The target is a glutamyl-tRNA amidotransferase sequence from a Marinimicrobia bacterium: MIDNIKVHLKNAMVNKDKNRITALRNIIAKLKAKEIEKKENLSDAESLKVLQSMGKQLKESISQFTKGNRKDLADKEQEELDILNEFLPTPLSEAEMSIIIDEVINSINATSMSDMGKVMGMSIAKMEGRGDGALISKIVKDKLS

The starting binder is an antibody Fv: VH: EVQLQQSGAELVRPGALVKLSCKASGFIIDYSLIHWVKQRPEQGLELIGWIFPSDGETIYDPKFQDKASITADTSSNTAYLQLSSLTSEDTAVYYCARAYGLLFDYWGQGTTLTVSS VL: DIKMTQSPSSMSASLGESVTITCKASRDIGLFFSWYQQKPWKSPKTLIYYTSNLADGVPSRFSGSGSGQDYSLTISSLESDDTATYYCLQQDDAVGTFGSGTKLELK

Structure prediction before any mutation:
Amino acid sequence: MIDNIKVHLKNAMVNKDKNRITALRNIIAKLKAKEIEKKENLSDAESLKVLQSMGKQLKESISQFTKGNRKDLADKEQEELDILNEFLPTPLSEAEMSIIIDEVINSINATSMSDMGKVMGMSIAKMEGRGDGALISKIVKDKLS
Amino acid sequence: EVQLQQSGAELVRPGALVKLSCKASGFIIDYSLIHWVKQRPEQGLELIGWIFPSDGETIYDPKFQDKASITADTSSNTAYLQLSSLTSEDTAVYYCARAYGLLFDYWGQGTTLTVSS
Amino acid sequence: DIKMTQSPSSMSASLGESVTITCKASRDIGLFFSWYQQKPWKSPKTLIYYTSNLADGVPSRFSGSGSGQDYSLTISSLESDDTATYYCLQQDDAVGTFGSGTKLELK
Repeated sequence: MIDNIKVHLKNAMVNKDKNRITALRNIIAKLKAKEIEKKENLSDAESLKVLQSMGKQLKESISQFTKGNRKDLADKEQEELDILNEFLPTPLSEAEMSIIIDEVINSINATSMSDMGKVMGMSIAKMEGRGDGALISKIVKDKLS
Repeated sequence: EVQLQQSGAELVRPGALVKLSCKASGFIIDYSLIHWVKQRPEQGLELIGWIFPSDGETIYDPKFQDKASITADTSSNTAYLQLSSLTSEDTAVYYCARAYGLLFDYWGQGTTLTVSS
Repeated sequence: DIKMTQSPSSMSASLGESVTITCKASRDIGLFFSWYQQKPWKSPKTLIYYTSNLADGVPSRFSGSGSGQDYSLTISSLESDDTATYYCLQQDDAVGTFGSGTKLELK
């Protein structure tokens, strides 16, 4: 919710936390852009989807910088992601994702790569936005190989 | 910013072979499902198949099994679609798309292939 | 091989109206179903995945429902920007099958 994030922005400004101010302003800007597009206020569920999309993009950027040996840039993106995660549900661990994926595989008797789309689709839905898409993909591929 | 940048338009003769490219930026393709989609003029969309780039494993729609070859090069962050034995029925726009499971969240801009005698 | 029967093939509607587009699968496909929008000269865009989940950035006036063999996309409060072709997609097999599309034009 934008109002809650604005309270945190006020606190960051009082504390002169430059990185935190920048990150919170980026979040508010994304939420306001979606409100303008919708022409009404976002629900809490819609706001969470925007934040989850931002988190996905940050995680993908971190992976790209890490693969390119740019730890300095990856660390900057990780700082923004950490601040964003304060407003999201607790992410699932790899172990927790693996348990859910096993349940899905068993429920449809998945056996091969041809089932991968279905396993991923059901698993992502069960995780309710708490999972990491690339990591889910990797775990599912390993389990169906 | 996530983008899928496809190679430019191709004009080729029947019987030829062509290789279309799809370069990703803003993410690594390794753990994405990279799909290829065909759209003929005035016709709908057809899924050709997809690749898991980390190990190169592919799945094809049976009607493209002998027409298409999907590959990826994770070091260049690029996926490819090779089409062989081209005919006029292969004249189409070809899209690449990123998926995590059932969700295609990013699409390339499309590559127009024209097969002309 | 799963066939998707999408209807109507084309339609006209007025701004502010609601419209419904339907797809029927040749067999039960559960929740493995999606909707796509394609504007002229543009790439397709995902609207709805897993039957009813809105893709990122899609307005709530788009909604999807269905199960088994019968699925629908409802667009409420039509805007001029909704002029496009809409495709359904079944994803209950290794690759998937698109419907033939619905051209929507606003008067």

Numbering is sequential along each chain. Antibody positions carry HC (heavy chain) or LC (light chain), and unprefixed residues belong to the target. The site is helical, with a nonpolar patch of Met113, Met116, Met120 and Met122, and charged residues including Lys56, Glu60, Lys67, Lys118 and Lys141. All structures and binding changes here are computed, not measured. Each variant is compared with the baseline, the best design so far.

For HC Tyr31Asp with LC Leu54Phe, the predicted change in binding is an increase. HC Asp31 in CDR-H1 keeps the tyrosine's packing against Ala134 and Lys138 and its backbone hydrogen bond to Ser137. LC Phe54, like the leucine, only grazes Lys49, and LC Asp92 loses a backbone hydrogen bond to Lys118. These contacts do not explain the gain. Both replacements enter the baseline.

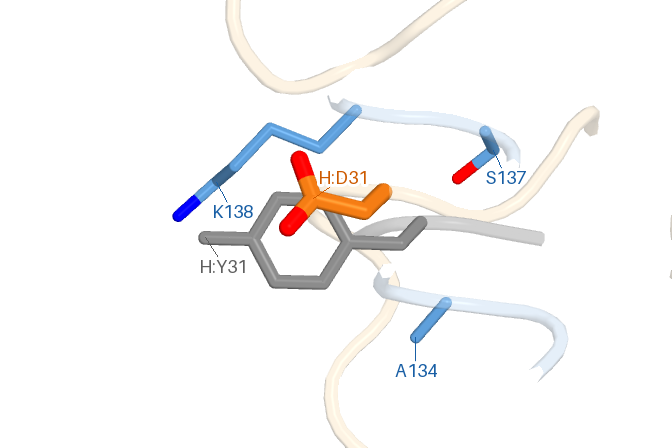
HC Tyr31Asp beside Ala134, Ser137 and Lys138, with the old side chain gray, the new one orange and target residues blue. The close-ups each come from a single predicted structure, whose polar contacts are dashed; the text goes by what most predictions agree on, which may be fewer bonds.

When HC Phe27Tyr and HC Asp30Gln are introduced, the complex is predicted to be far weaker. In the baseline, HC Phe27 hydrogen-bonds to Gln64 through its backbone and HC Asp30 lies just within reach of Lys67. The variant cannot be placed reliably on the target, so neither the added hydroxyl nor the lost charge can be singled out.

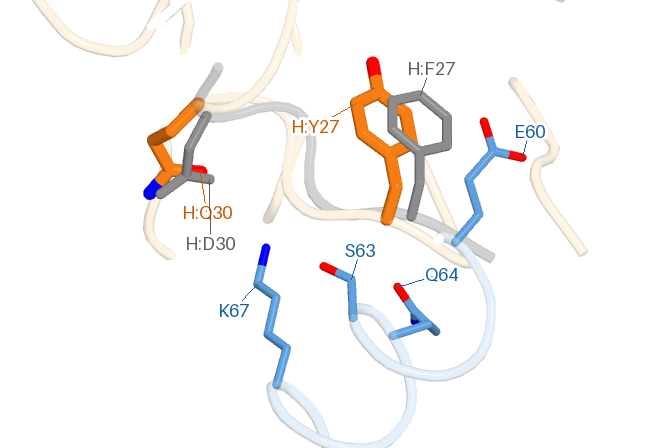
HC Phe27Tyr and HC Asp30Gln overlaid on the baseline pose, near Glu60, Ser63, Gln64 and Lys67.

Modelling HC Phe27Asp, HC Ile28Tyr, HC Phe52Gly and LC Asp93Leu together gives severely impaired binding. The binding geometry is again uncertain. Glycine removes the CDR-H2 ring that lay against Met116, Ser137 and Lys141, a plausible cost, but the HC Ile28 contact with Lys67 could matter too.

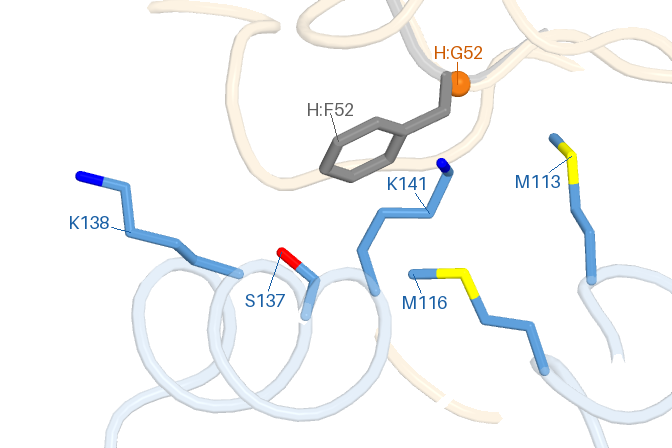
HC Phe52Gly overlaid on the baseline pose, near Met113, Met116, Ser137, Lys138 and Lys141.

For HC Gly26Glu, HC Arg98Tyr, HC Tyr106Lys and LC Tyr50Trp, predicted binding falls sharply. HC Arg98 in CDR-H3 sat close to the like-charged Lys56 but formed a salt bridge with Glu60. None of the new HC side chains makes a lasting contact, while LC Trp50 adds Gly121 to the tyrosine's packing on Met122 and Ala125. The lost bridge is one possible cause.

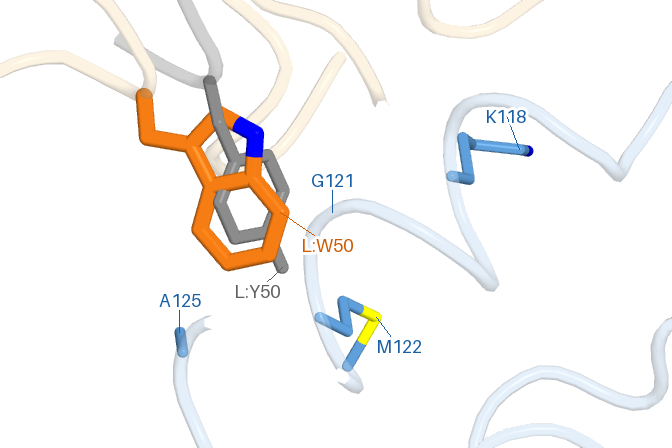
LC Tyr50Trp beside Lys118, Gly121, Met122 and Ala125.

With HC Asp55Glu, the modelled complex is weaker. This CDR-H2 position keeps its salt bridge to Lys141 and now packs against it as well. The contacts offer no clear reason, though a longer, more flexible side chain may cost more to hold in place. The aspartate stays.

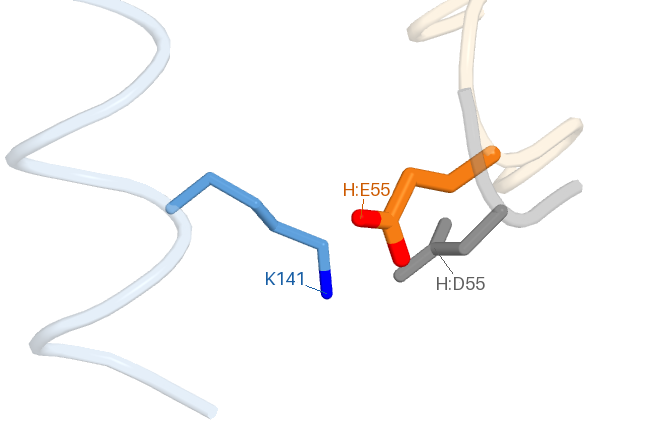
HC Asp55Glu beside Lys141.

The model reports improved binding for HC Phe27Thr. The phenylalanine's backbone hydrogen bond to Gln64 gives way to a hydrogen bond and packing with Glu60, while HC Asp31 loses contact with Ala134. A small hydroxyl-bearing side chain probably suits the Glu60 carboxylate better than a nonpolar ring does. HC Thr27 joins the baseline.

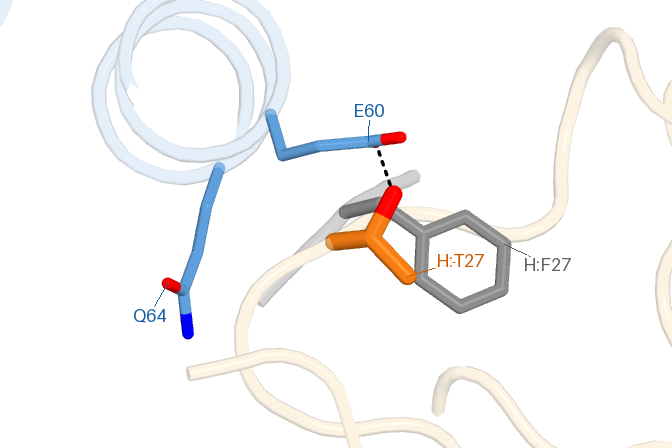
HC Phe27Thr beside Glu60 and Gln64.

For LC Asp93Val, the prediction is a large decrease in binding. The CDR-L3 aspartate only brushed Ser114, and the valine has no consistent partner. Farther away, HC Thr27 loses its hydrogen bond to Glu60, and HC Leu33 and HC Trp50 come off Met116. The aspartate may therefore support the loop's shape or the overall docking.

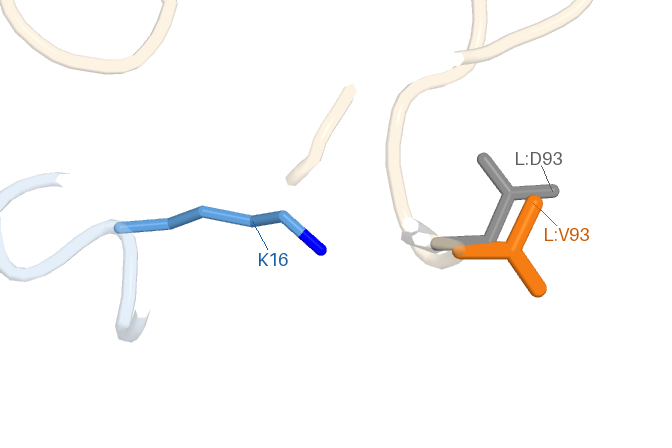
LC Asp93Val with Lys16, the baseline binder overlaid on the variant's pose.

When HC Phe52Tyr and LC Asp92Gln are introduced, the computed complex is much weaker. No dependable structure emerges. HC Phe52 had packed against Met113, Met116, Ser137 and Lys141, and LC Asp92 had formed a salt bridge with Lys118 that neutral glutamine cannot reproduce. Either replacement could be responsible.

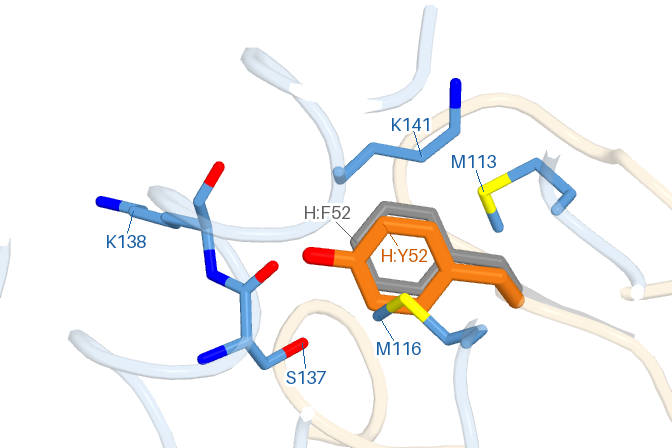
HC Phe52Tyr overlaid on the baseline pose, near Met113, Met116, Ser137, Lys138 and Lys141.

Modelling HC Asp30Glu, LC Phe32Trp, LC Asp92Glu and LC Asp93Lys gives greatly impaired binding. The docking is too uncertain to read new contacts. The variant lengthens the acids that paired with Lys67 and Lys118, enlarges the ring resting on Lys118 and Met122, and reverses the charge at LC 93. These effects cannot be separated.

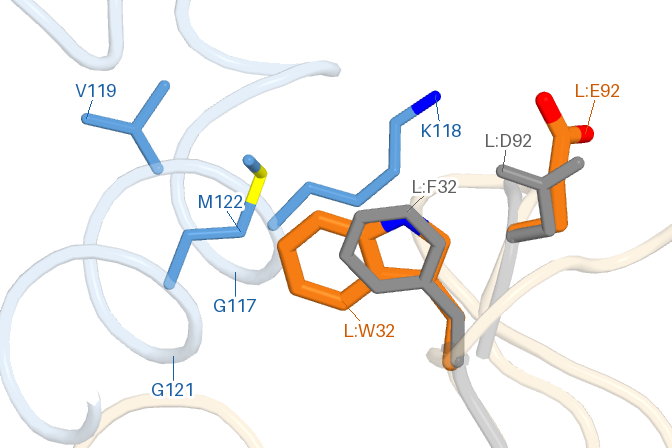
LC Phe32Trp and LC Asp92Glu overlaid on the baseline pose, near Gly117, Lys118, Val119, Gly121 and Met122.

For the reversion HC Asp31Tyr, predicted binding increases. Tyrosine keeps the contacts with Ser137 and Lys138 and regains Ala134, while HC Gly26 gains a backbone hydrogen bond to Gln64. The ring probably covers this surface more fully. The aspartate's earlier success came with a second replacement and a different residue at HC 27, so it may never have helped. HC Tyr31 returns to the baseline.

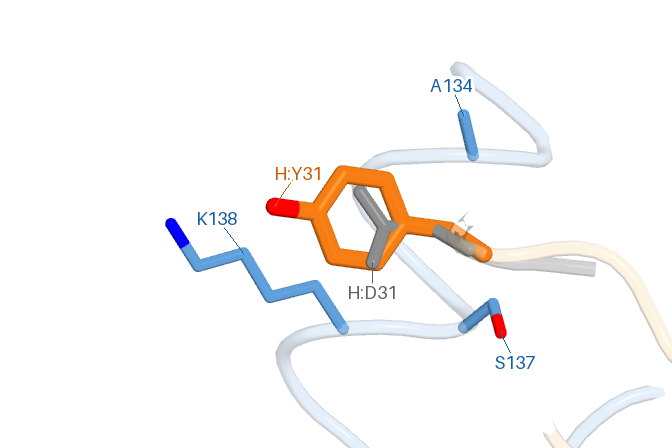
HC Asp31Tyr beside Ala134, Ser137 and Lys138.

With HC Phe52Tyr, HC Thr58Tyr, HC Ala99Ser and HC Leu103Asn, the complex is predicted to be tighter. HC Tyr52 packs on Met116 and Lys141 just as the phenylalanine did, HC 58 still only skims Met113, and neither CDR-H3 position engages the target steadily. HC Trp50 loses Met116, and HC Glu57 stops packing on Lys141. The contacts leave the gain unexplained, and all four replacements are carried forward. Since HC Tyr52 is tolerated here, LC Asp92Gln becomes the likelier cause of that earlier pair's loss.

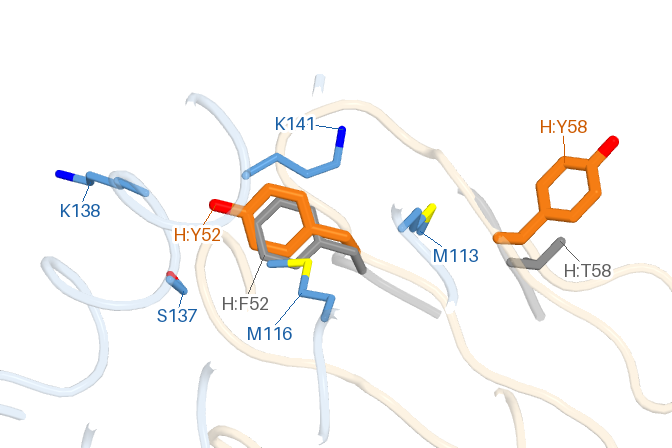
HC Phe52Tyr and HC Thr58Tyr near Met113, Met116, Ser137, Lys138 and Lys141.

The model reports impaired binding for HC Trp50Tyr, HC Tyr58Asp, HC Tyr106Ile and LC Phe32Leu. HC Tyr50 still packs on Met113 and adds a hydrogen bond to its backbone, and LC Leu32 keeps Lys118 and Met122. However, HC 106 loses its faint contact with Glu60, HC Thr27 stops packing there, and HC Leu102 leaves Gly117. LC Asp56 trades a hydrogen bond to Ser53 for a salt bridge to Lys56. Looser packing may outweigh the new polar contacts.

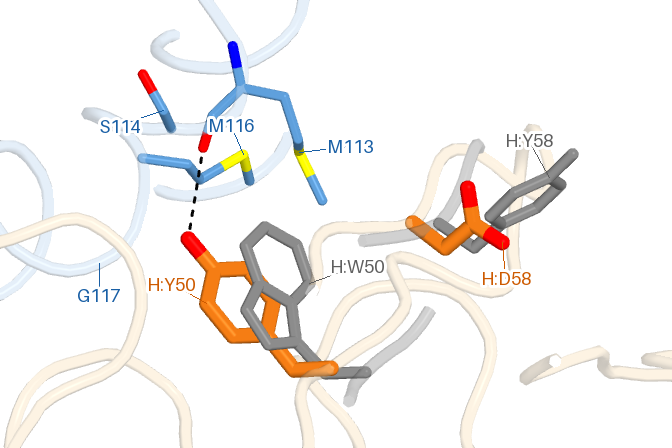
HC Trp50Tyr and HC Tyr58Asp near Met113, Ser114, Met116 and Gly117.

For the reversion HC Thr27Phe, predicted binding decreases. The ring packs on Glu60 and the backbone bonds to Gln64, but the hydrogen bond to Glu60 disappears, as does HC Val2's packing there. A new hydrogen bond from LC Ser60 to Glu40 does not compensate. Threonine is thus favored in both directions of the swap and is retained.

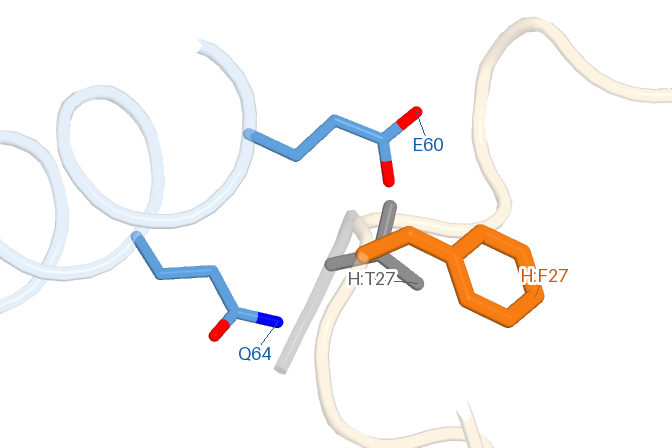
HC Thr27Phe beside Glu60 and Gln64.

When HC Glu57Asp is introduced, the modelled complex is about as tight as before. The shorter acid preserves the Met113 packing and the Lys141 salt bridge, and also packs on that lysine. Length seems to matter less here than at HC 55. The baseline keeps glutamate.

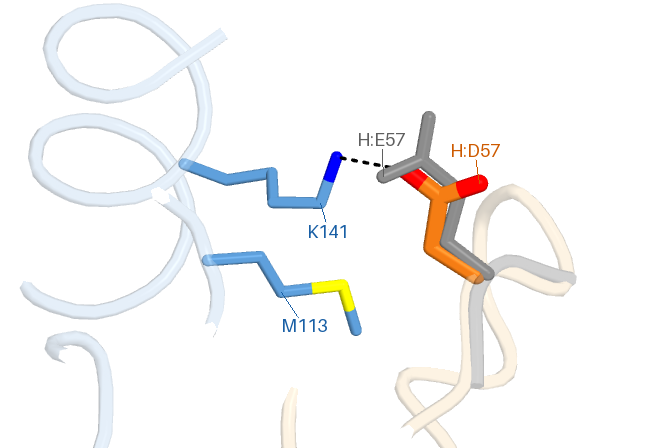
HC Glu57Asp beside Met113 and Lys141.

Modelling HC Tyr31Glu gives strongly impaired binding. Glutamate retains Ala134 and the backbone bond to Ser137 but loses the packing on Lys138, forming no salt bridge in its place. Contacts from HC Val2, HC Gly26 and HC Thr27 to Glu60 and Gln64 are lost too. Both acids fare worse than tyrosine in single replacements, suggesting that the ring helps seat CDR-H1.

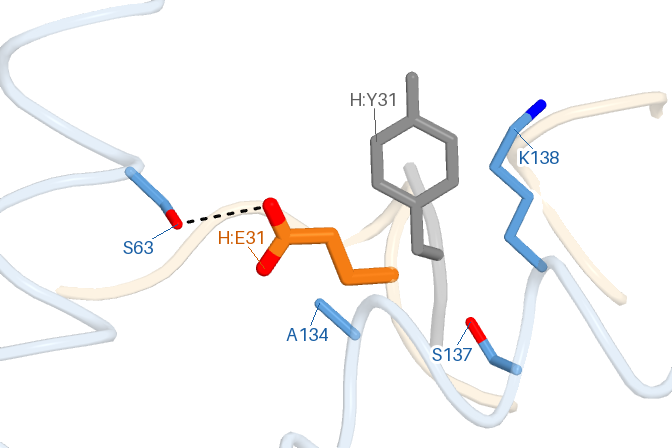
HC Tyr31Glu near Ser63, Ala134, Ser137 and Lys138.

For LC Phe54Thr, predicted binding is essentially unchanged. Either residue at this CDR-L2 position only grazes Lys49, which may explain the tolerance. Elsewhere, LC Asp92 regains its backbone bond to Lys118, HC Leu33 loses Met120, and HC Asp105 approaches the like-charged Glu60. The baseline keeps phenylalanine.

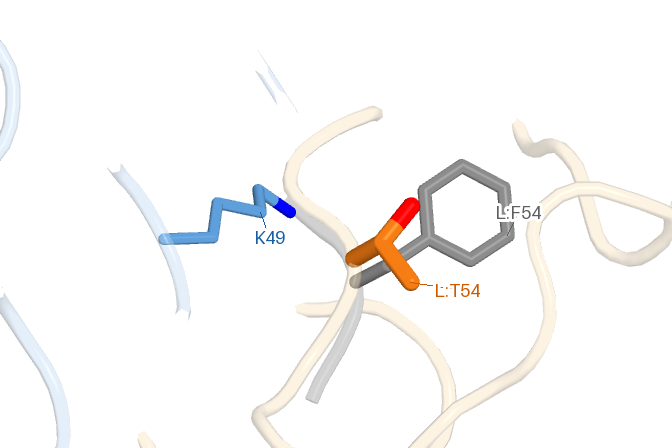
LC Phe54Thr beside Lys49.

The best design carries HC Phe27Thr, HC Phe52Tyr, HC Thr58Tyr, HC Ala99Ser, HC Leu103Asn and LC Leu54Phe. It is predicted to bind far better than the starting antibody, with a confidently modelled interface.

Its sequences are: VH: EVQLQQSGAELVRPGALVKLSCKASGTIIDYSLIHWVKQRPEQGLELIGWIYPSDGEYIYDPKFQDKASITADTSSNTAYLQLSSLTSEDTAVYYCARSYGLNFDYWGQGTTLTVSS VL: DIKMTQSPSSMSASLGESVTITCKASRDIGLFFSWYQQKPWKSPKTLIYYTSNFADGVPSRFSGSGSGQDYSLTISSLESDDTATYYCLQQDDAVGTFGSGTKLELK

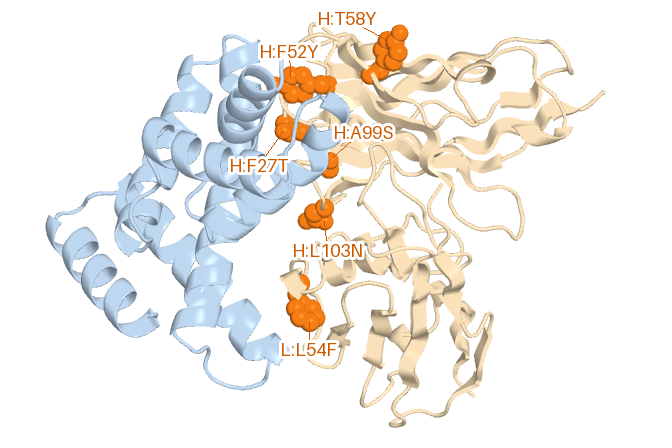
The final complex, with the target pale blue, the binder pale orange and side chains that differ from the start as orange spheres.

Against this target, the predictions favor a small hydrogen-bonding residue, threonine, at HC 27 facing Glu60, and tyrosine at HC 31 over Ala134 and Lys138. The methionine patch is covered by aromatic or aliphatic side chains at HC 33, 50, 52, 59 and 100 and LC 32 and 50, although their individual contributions are not isolated. Around it, the favored design pairs charges: HC Asp30 with Lys67, HC Asp105 with Lys56, LC Asp92 with Lys118, HC Arg98 with Glu60, and HC Asp55 and HC Glu57 with Lys141. HC 57 accepts either acid, and LC 54 accepts phenylalanine or threonine.

The predictions argue against phenylalanine at HC 27, acids at HC 31, glutamate at HC 55 and valine in place of LC Asp93, despite that aspartate's minimal contact. Removing the HC 52 ring or the charges at HC 98 and LC 92 also looks risky, though that evidence comes only from combined replacements.